The target was a Roadblock/LAMTOR2 domain-containing protein from Nitrososphaeria, a group of archaea. The site considered here was a largely helical surface with neighboring loops, bearing both nonpolar and charged side chains.

Target sequence: MDFDNKDFANNHCKHIRELDPLIRFVGIANGMGTLVGTSYREQLNPLMDDDETKLYAMQAVFRAEIREDFQKNLGALNYSVGKYDKLIRATIPLKSVSESKYYILISFDVEANSIFIIENKVLKYIKLLAQE

The binder was an 81-residue miniprotein of two helices joined by a loop.

Starting sequence: SKKEEMIEKLYDWKDFLYEFKDSAKELKDEVEKSGGPGSKEIIAIINRNLKLADQFIDQAEDYIEELEKEVEREEEEDRRN

Backbone model:
Amino acid sequence: MDFDNKDFANNHCKHIRELDPLIRFVGIANGMGTLVGTSYREQLNPLMDDDETKLYAMQAVFRAEIREDFQKNLGALNYSVGKYDKLIRATIPLKSVSESKYYILISFDVEANSIFIIENKVLKYIKLLAQE
Amino acid sequence: SKKEEMIEKLYDWKDFLYEFKDSAKELKDEVEKSGGPGSKEIIAIINRNLKLADQFIDQAEDYIEELEKEVEREEEEDRRN
């Protein structure tokens, strides 16, 4: 997987976003919290601008890295979800064939069944991506 | 401006990371003094967290610098217009 390639990263963000109409945004960030790919729902009136999204990505990756500290005790971190009044966010660690780490960052409409979408659509897509 | 507000948020984020490091160092000292079972593993996690915080502080500083240059360019353009 070559998420350092912008076209590759953007295409996968788009494919993930298209898995469900209630997904607003998909981003892929590296282990330093830098966005390497994005896809926004068309005709969306975004709740955050580009700079705010970059700060969100930095903070989301930091939180995920901290959560991974207890994987020896709890098993692998599969995802985390935060529910706001106006939207739902999720962070999903990607497994990589290299030493590089990546994270999928997803925003959903607040009415979404986010756990169902993650478990039955997004994680299945990620499994196929890892198998190539 | 929006960029100046973002710079402020980034400084707040950086301050949090420094406070996090201070708390982590205090916990590390406590764990080293106790020396109980599993202390080496806990210290390794804390050291990873300290390194991680340093990395994100550096990234935040880079982004602040980038935004400060953008604000300066916008102010110079406003003076010309």

All structures and outcomes below were computed with a model, and none was measured in an experiment. Each step applied several replacements to the best design so far, so its outcome belonged to the whole group. Replacements always refer to the binder.

Step 1 introduced p.Leu10Phe/p.Leu17Ile/p.Gln59Phe/p.Tyr63Met. The starting design could not be placed reliably on the target, so the old residues had no assignable partners. The modelled interaction got weaker, and the start was retained. The variant's placement was also uncertain, leaving no contacts to explain the result.

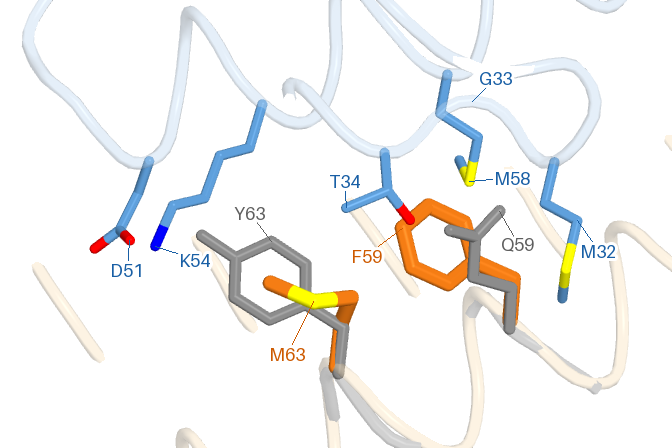
Binder p.Gln59Phe/p.Tyr63Met near target Met32, Asp51, Lys54 and Met58, with old side chains in gray, new ones in orange and target residues in blue. The close-ups each come from a single predicted structure, whose polar contacts are dashed; the text follows the consensus of the predictions, so the two can differ.

Step 2 applied p.Glu30Ala/p.Val31Thr/p.Tyr63Phe to the same unplaced start. The group was predicted to stabilize the complex and was carried forward. The binder now had a defined position, with its Phe63, on the second helix, against target Asp51 and Lys54, while its Ala30 and Thr31 made no lasting contact. Losing the hydroxyl may have made the ring easier to bury against the carbon portions of those charged residues.

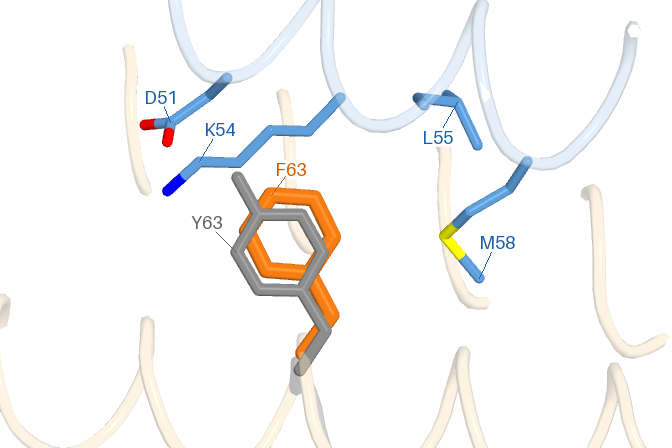
Binder p.Tyr63Phe with target Asp51, Lys54, Leu55 and Met58.

Step 3 tried p.Lys3Arg/p.Phe56Tyr/p.Leu67Asn. Target Asp51 had formed a salt bridge with binder Lys3 and grazed binder Leu67, while binder Phe56 had sat among target Met32, Gly33, Met58, Val61 and Phe62. The modelled interaction became much weaker, and the variant, which no longer docked convincingly, was dropped. One plausible cause was the tyrosine hydroxyl, since burying a polar group in a nonpolar pocket is costly.

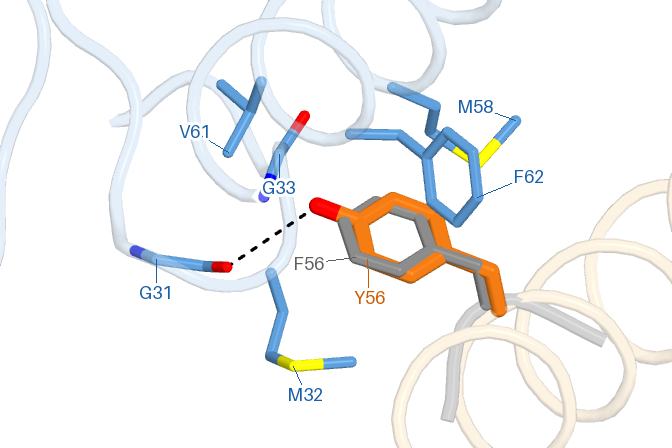
Binder p.Phe56Tyr with target Met32, Gly33, Met58, Val61 and Phe62.

Step 4 made p.Leu10Ala/p.Gly38Asp. Binder Leu10 had only brushed target Leu55, and Gly38, in the binder's loop, had no regular partner. The modelled interaction grew stronger, and both replacements were kept. Neither new residue held a contact, and binder Gln59 stopped packing against target Met32, so the contacts did not explain the gain.

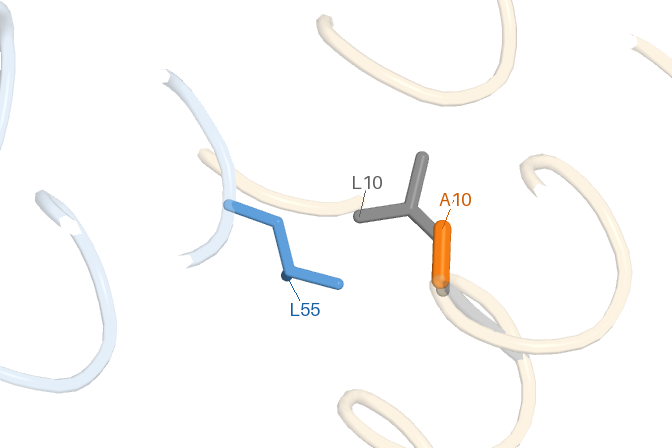
Binder p.Leu10Ala with target Leu55.

Step 5 combined p.Met6Lys/p.Ala53Met/p.Gln59Gly. Binder Met6 had lain against target Asp51, Glu52 and Leu55, and binder Ala53 had just reached target Phe62. Binder Gln59 had hydrogen-bonded to target Thr34 and leaned on target Met58. The set was predicted to destabilize the complex and was discarded. Lys6 formed salt bridges with target Asp49 and Asp51, and Met53 met target Phe62, but Gly59 scarcely reached target Met58. The new contacts perhaps failed to repay the lost ones, or the cost of glycine within a helix.

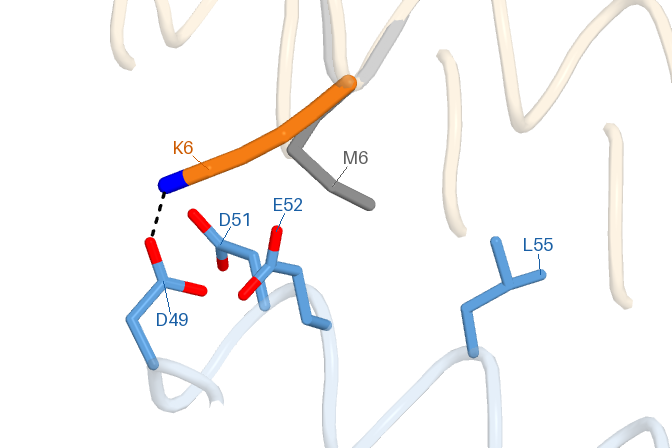
Binder p.Met6Lys with target Asp49, Asp51, Glu52 and Leu55.

Step 6 brought p.Leu17Phe/p.Ala60Leu/p.Glu70Asn. In the binder, Leu17 had rested on target Phe62, Ala60 had grazed target Met58, and Glu70 had lain near the similarly charged target Asp51. A large destabilization was predicted, and the group was rejected. No dependable binding position remained, possibly because the bulkier residues at binder positions 17 and 60 had too little room.

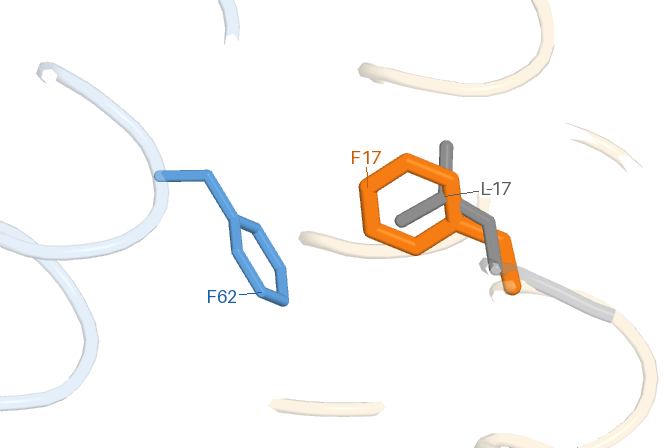
Binder p.Leu17Phe with target Phe62.

Step 7 tested p.Phe20Tyr/p.Leu52Pro/p.Ala53Met. Binder Phe20 and, faintly, Ala53 had touched target Phe62, while binder Leu52 had packed against target Glu65. The modelled interaction got far weaker, and nothing was kept. Tyr20 and Met53 both met target Phe62, but Pro52 only brushed target Met32. Binder Lys9 also lost its salt bridge to target Glu52, and binder Phe56 left target Met58. Proline, which interrupts helical hydrogen bonding, probably distorted the second helix.

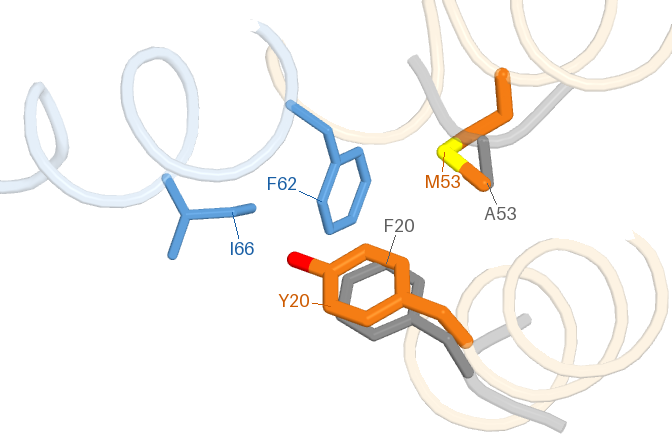
Binder p.Phe20Tyr/p.Ala53Met with target Phe62 and Ile66.

Step 8, p.Leu17Ala/p.Phe20Leu/p.Phe56Leu, changed residues that had all packed around target Phe62. It was predicted to destabilize the complex greatly and was set aside. The binder could no longer be positioned with confidence, which suggested that shrinking these side chains together removed too much of the nonpolar surface enclosing that ring.

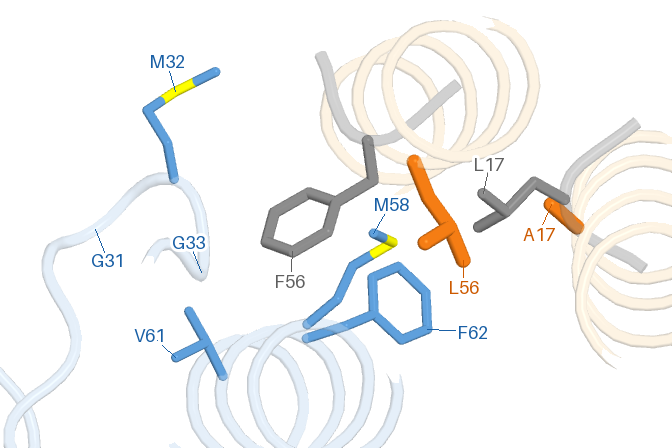
Binder p.Leu17Ala/p.Phe56Leu with target Met32, Met58, Val61 and Phe62.

Step 9 introduced p.Glu5Gln/p.Ser34Ala/p.Gln55Met. Of the old residues, only Gln55 had a consistent partner, target Met32. The modelled interaction strengthened, making this the best design so far. Binder Met55 kept the same partner, and a nonpolar side chain plausibly suited the target's methionine better than an amide. Alanine may also have steadied the first helix.

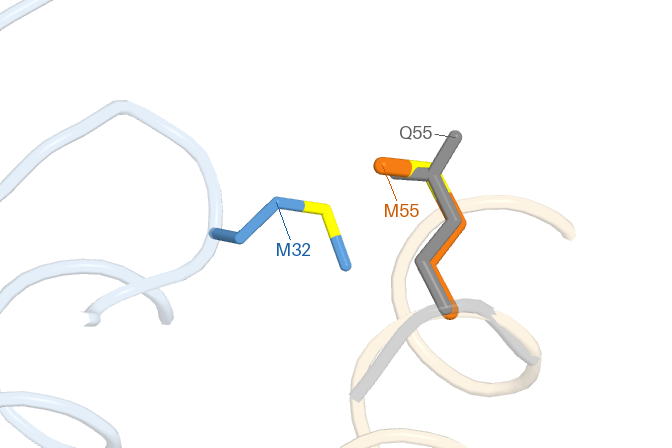
Binder p.Gln55Met with target Met32.

Step 10 tried p.Leu17Val/p.Leu67Ile/p.Glu70Ile. Binder Leu17 had pressed on target Phe62, and binder Leu67 on target Asp51, with binder Glu70 near the same acid. The modelled interaction weakened, so the group was dropped. Val17 and Ile67 barely reached those partners, Ile70 had none, and binder Asn49 lost target Ile66, although binder Phe20 gained it. Looser packing apparently outweighed any relief of charge repulsion.

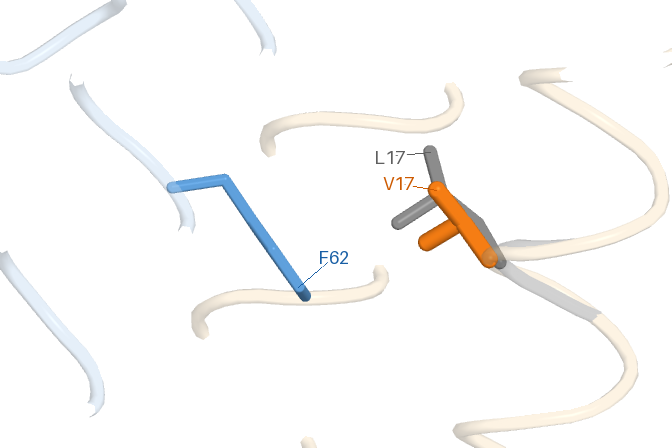
Binder p.Leu17Val with target Phe62.

Step 11 made p.Lys25Arg/p.Arg48Lys/p.Asn49Asp. Binder Lys25 had no lasting contact, whereas Arg48 had formed salt bridges with target Glu65, Glu68 and Asp69, close to the positive target Lys101. Binder Asn49 had touched target Ile66 and hydrogen-bonded to target Asp69. The replacements were predicted to stabilize the complex and were adopted. Of the salt bridges, Lys48 kept only that to target Asp69, and Asp49 put a negative charge beside this same acid. However, binder Phe20 gained target Ile66, and binder Leu52 gained target Phe62 and Ile66. Better nonpolar packing may have outweighed the poorer charge pairing.

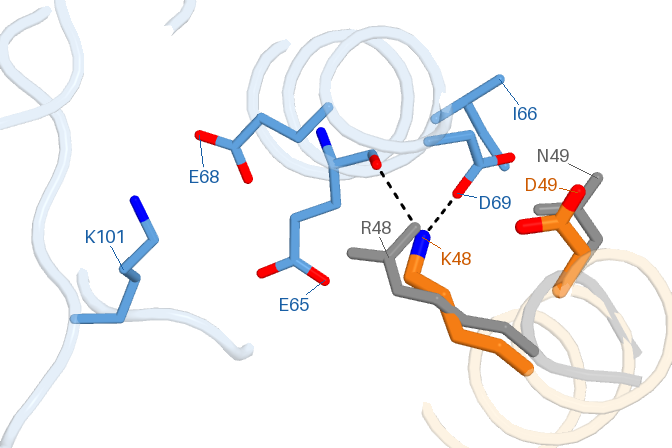
Binder p.Arg48Lys/p.Asn49Asp with target Glu65, Ile66, Glu68, Asp69 and Lys101.

Step 12 paired p.Phe20Tyr/p.Leu52Met. Both old residues had lain against target Phe62 and Ile66, and Leu52 also against target Glu65. The pair was predicted to destabilize the complex and was not kept. The partners stayed the same and so offered no explanation, though a partly buried hydroxyl or a more flexible side chain could have carried a cost.

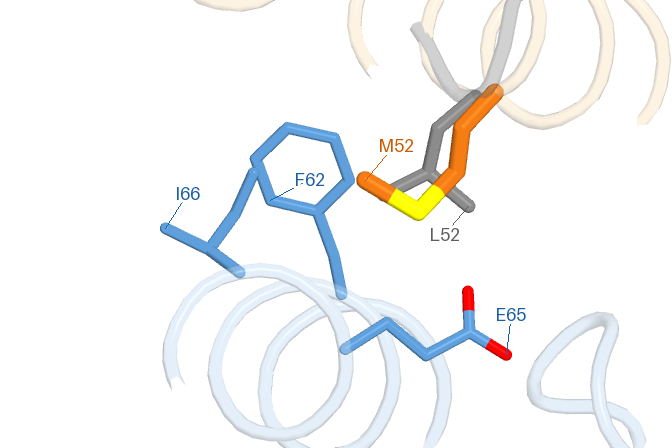
Binder p.Leu52Met with target Phe62, Glu65 and Ile66.

Step 13 applied p.Ile45Gln/p.Gln59Phe. Binder Ile45 had rested on target Asp69. Binder Gln59 had touched target Met58 and hydrogen-bonded to target Thr34 and the backbone of target Met32. The modelled interaction got weaker, and the variant was discarded. Gln45 still met target Asp69, while Phe59 packed against target Met32, which binder Met55 no longer did. The ring's inability to replace the hydrogen bonds to this target loop was a possible cause.

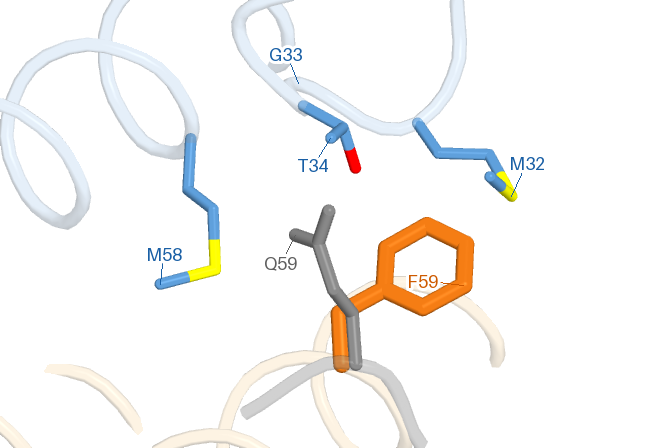
Binder p.Gln59Phe with target Met32, Gly33, Thr34 and Met58.

Step 14 combined p.Met6Val/p.Trp13Phe/p.Ala53Ser/p.Glu61Gln. Binder Met6 had contacted target Asp51, Glu52 and Leu55, and binder Trp13 had covered target Leu55, Gln59 and Phe62. Binder Ala53 had grazed target Phe62, and binder Glu61 had no regular partner. The modelled interaction became stronger, and all four were carried forward. Val6 and Phe13 gave up target Leu55 but kept their other partners, while Ser53 and Gln61 behaved like their predecessors. Binder Ala10 and Phe63 now reached target Leu55, suggesting that smaller side chains let the helices settle closer.

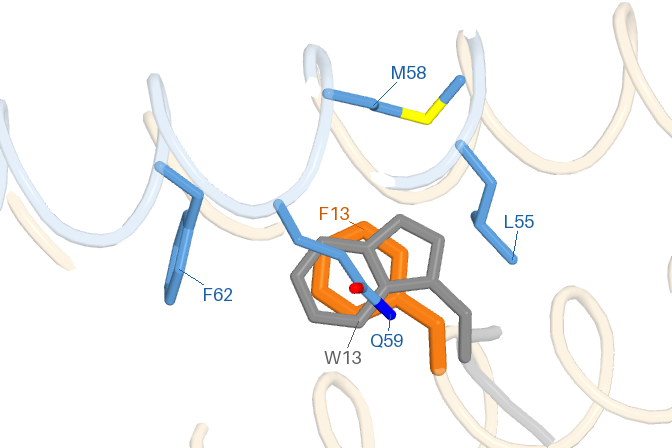
Binder p.Trp13Phe with target Leu55, Met58, Gln59 and Phe62.

Step 15 tested p.Glu19Asp/p.Glu77Ala, at positions without persistent target contacts. The modelled interaction was essentially unchanged, and the best design so far stayed in place. Binder Phe16 picked up target Phe62, but neither new residue engaged the target, which probably accounted for the lack of effect.

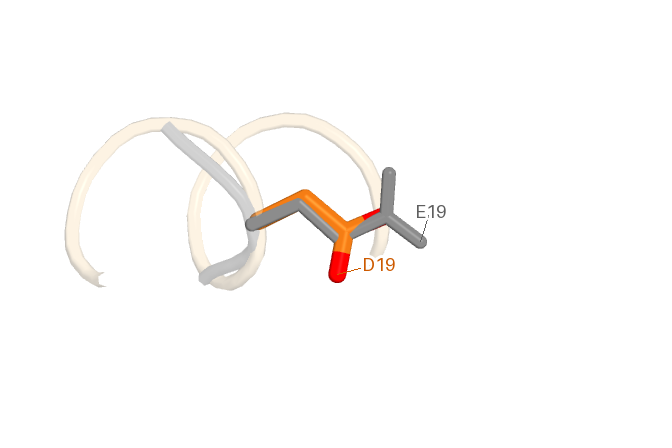
Binder p.Glu19Asp, with no target residue near enough to be drawn.

Step 16 brought p.Tyr11Asn/p.Phe13Trp/p.Gly36Asn. Among the old residues only Phe13 had engaged the target, at its Gln59 and Phe62. The group was predicted to destabilize the complex and was rejected. Trp13 regained target Leu55, but binder Phe56, Gln59 and Phe63 lost their packing against target Gly33, Met32 and Leu55, respectively. This fitted the idea that the larger ring propped the surfaces apart, although the asparagines could have contributed.

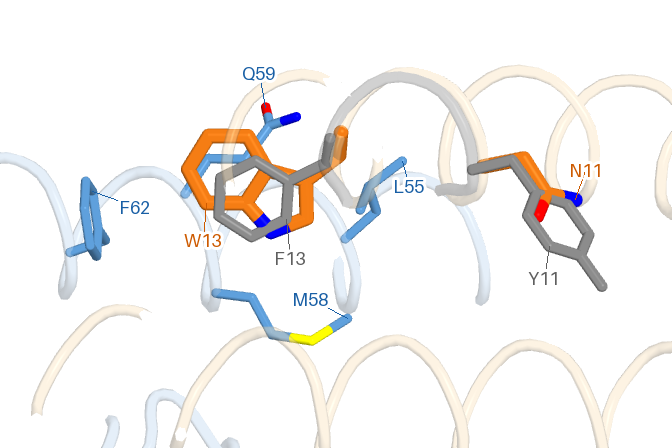
Binder p.Tyr11Asn/p.Phe13Trp with target Leu55, Met58, Gln59 and Phe62.

Step 17 made p.Leu17Tyr/p.Asp49Ser/p.Ala60Val. In the binder, Leu17 had met target Phe62, Asp49 had lain on target Ile66 near Asp69, and Ala60 had brushed target Met58. The modelled interaction weakened sharply, and the variant, left without a reliable position, was dropped. As in step 6, an aromatic residue at binder position 17 came with a larger one at 60, so crowding was plausible but could not be assigned to either.

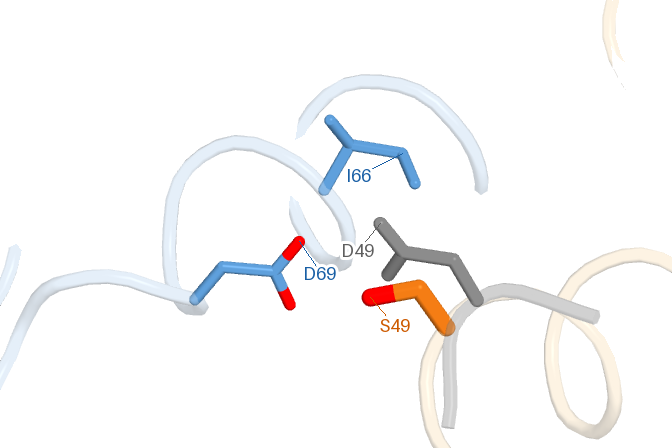
Binder p.Asp49Ser, laid onto the earlier design's pose, with target Ile66 and Asp69.

Step 18 introduced p.Lys3Arg/p.Phe20Met/p.Ile45Val/p.Gln59His. In the binder, Lys3 had paired with target Asp51, Phe20 had touched target Phe62 and Ile66, Ile45 target Asp69 and Phe70, and Gln59 target Met32 and Met58. The complex was predicted to be less stable, and the set was not adopted. Arg3 preserved the salt bridge and His59 hydrogen-bonded to the target loop, but Met20 lost target Ile66 and Val45 lost target Phe70. Thinner nonpolar coverage seemed the likeliest reason.

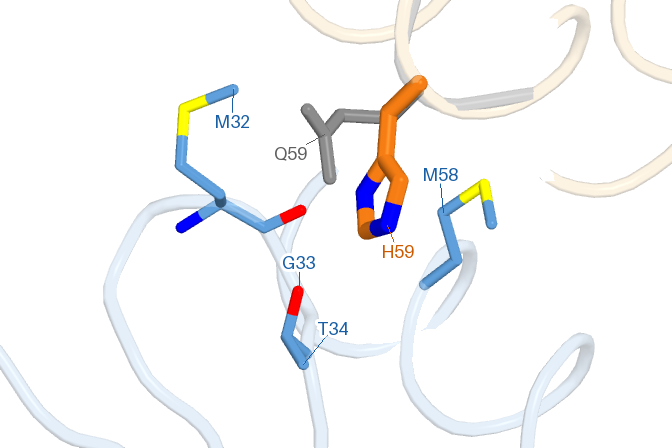
Binder p.Gln59His with target Met32, Gly33, Thr34 and Met58.

Step 19 tried p.Lys2Asn/p.Phe13Tyr/p.Phe20Tyr. Binder Lys2 had leaned on target Asp49, Phe13 on target Gln59 and Phe62, and Phe20 on target Phe62 and Ile66. The modelled interaction got weaker, and the group was discarded. Asn2 hydrogen-bonded to target Asp49 and Tyr20 kept its partners, but Tyr13 left target Phe62, and binder Ala10 left target Leu55. The added hydroxyls probably suited this nonpolar patch poorly.

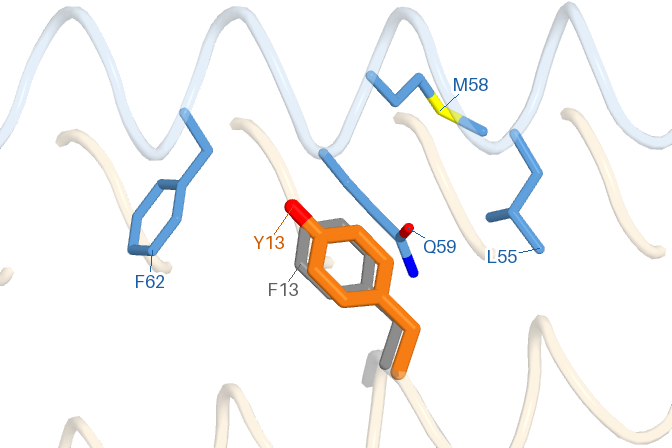
Binder p.Phe13Tyr with target Leu55, Met58, Gln59 and Phe62.

The overall best design came from step 14 and carried the replacements of steps 2, 4, 9, 11 and 14. Its interface was predicted with confidence, and its modelled interaction was far stronger than that of the start.

Final sequence: SKKEQVIEKAYDFKDFLYEFKDSARELKDATEKAGGPDSKEIIAIINKDLKLSDMFIDQAQDFIEELEKEVEREEEEDRRN

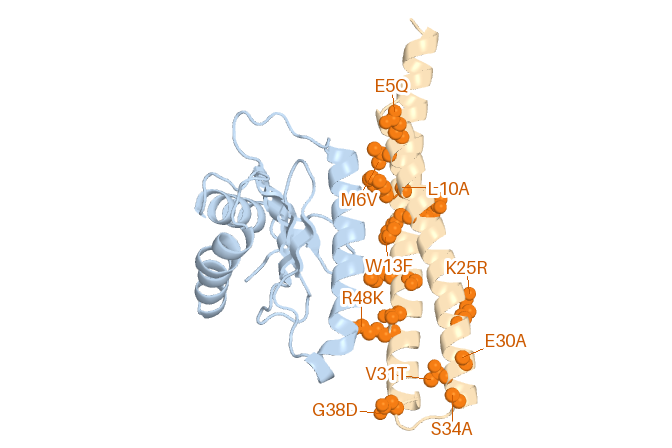
The whole final complex, with the target in pale blue, the binder in pale orange and the side chains that differ from the start as orange spheres.

Taken together, the predictions favored a closely fitted nonpolar surface around target Phe62, supplied by binder Phe13, Leu17, Phe20, Leu52 and Phe56. Binder Phe63 extended it over target Leu55 and Met58, and binder Ile45 to target Phe70. At target Met32, they favored a nonpolar Met55 in the binder, alongside a Gln59 that hydrogen-bonded to the target backbone. Around the edge, binder Lys3, Lys9, Lys48 and Glu41 paired with target Asp51, Glu52, Asp69 and Lys72, respectively, although extra salt bridges did not guarantee a predicted gain and some like charges were tolerated.

The predictions disfavored groups that placed tyrosine at binder positions 13, 20 or 56, tryptophan at 13, larger residues at 60, or proline or glycine within the second helix. Groups that replaced binder Leu17, Phe20 or Gln59 also consistently fared worse. Because no replacement was tested alone, these preferences remained inferences, but they pointed toward intact helices carrying nonpolar side chains large enough to cover the target's patch without crowding it.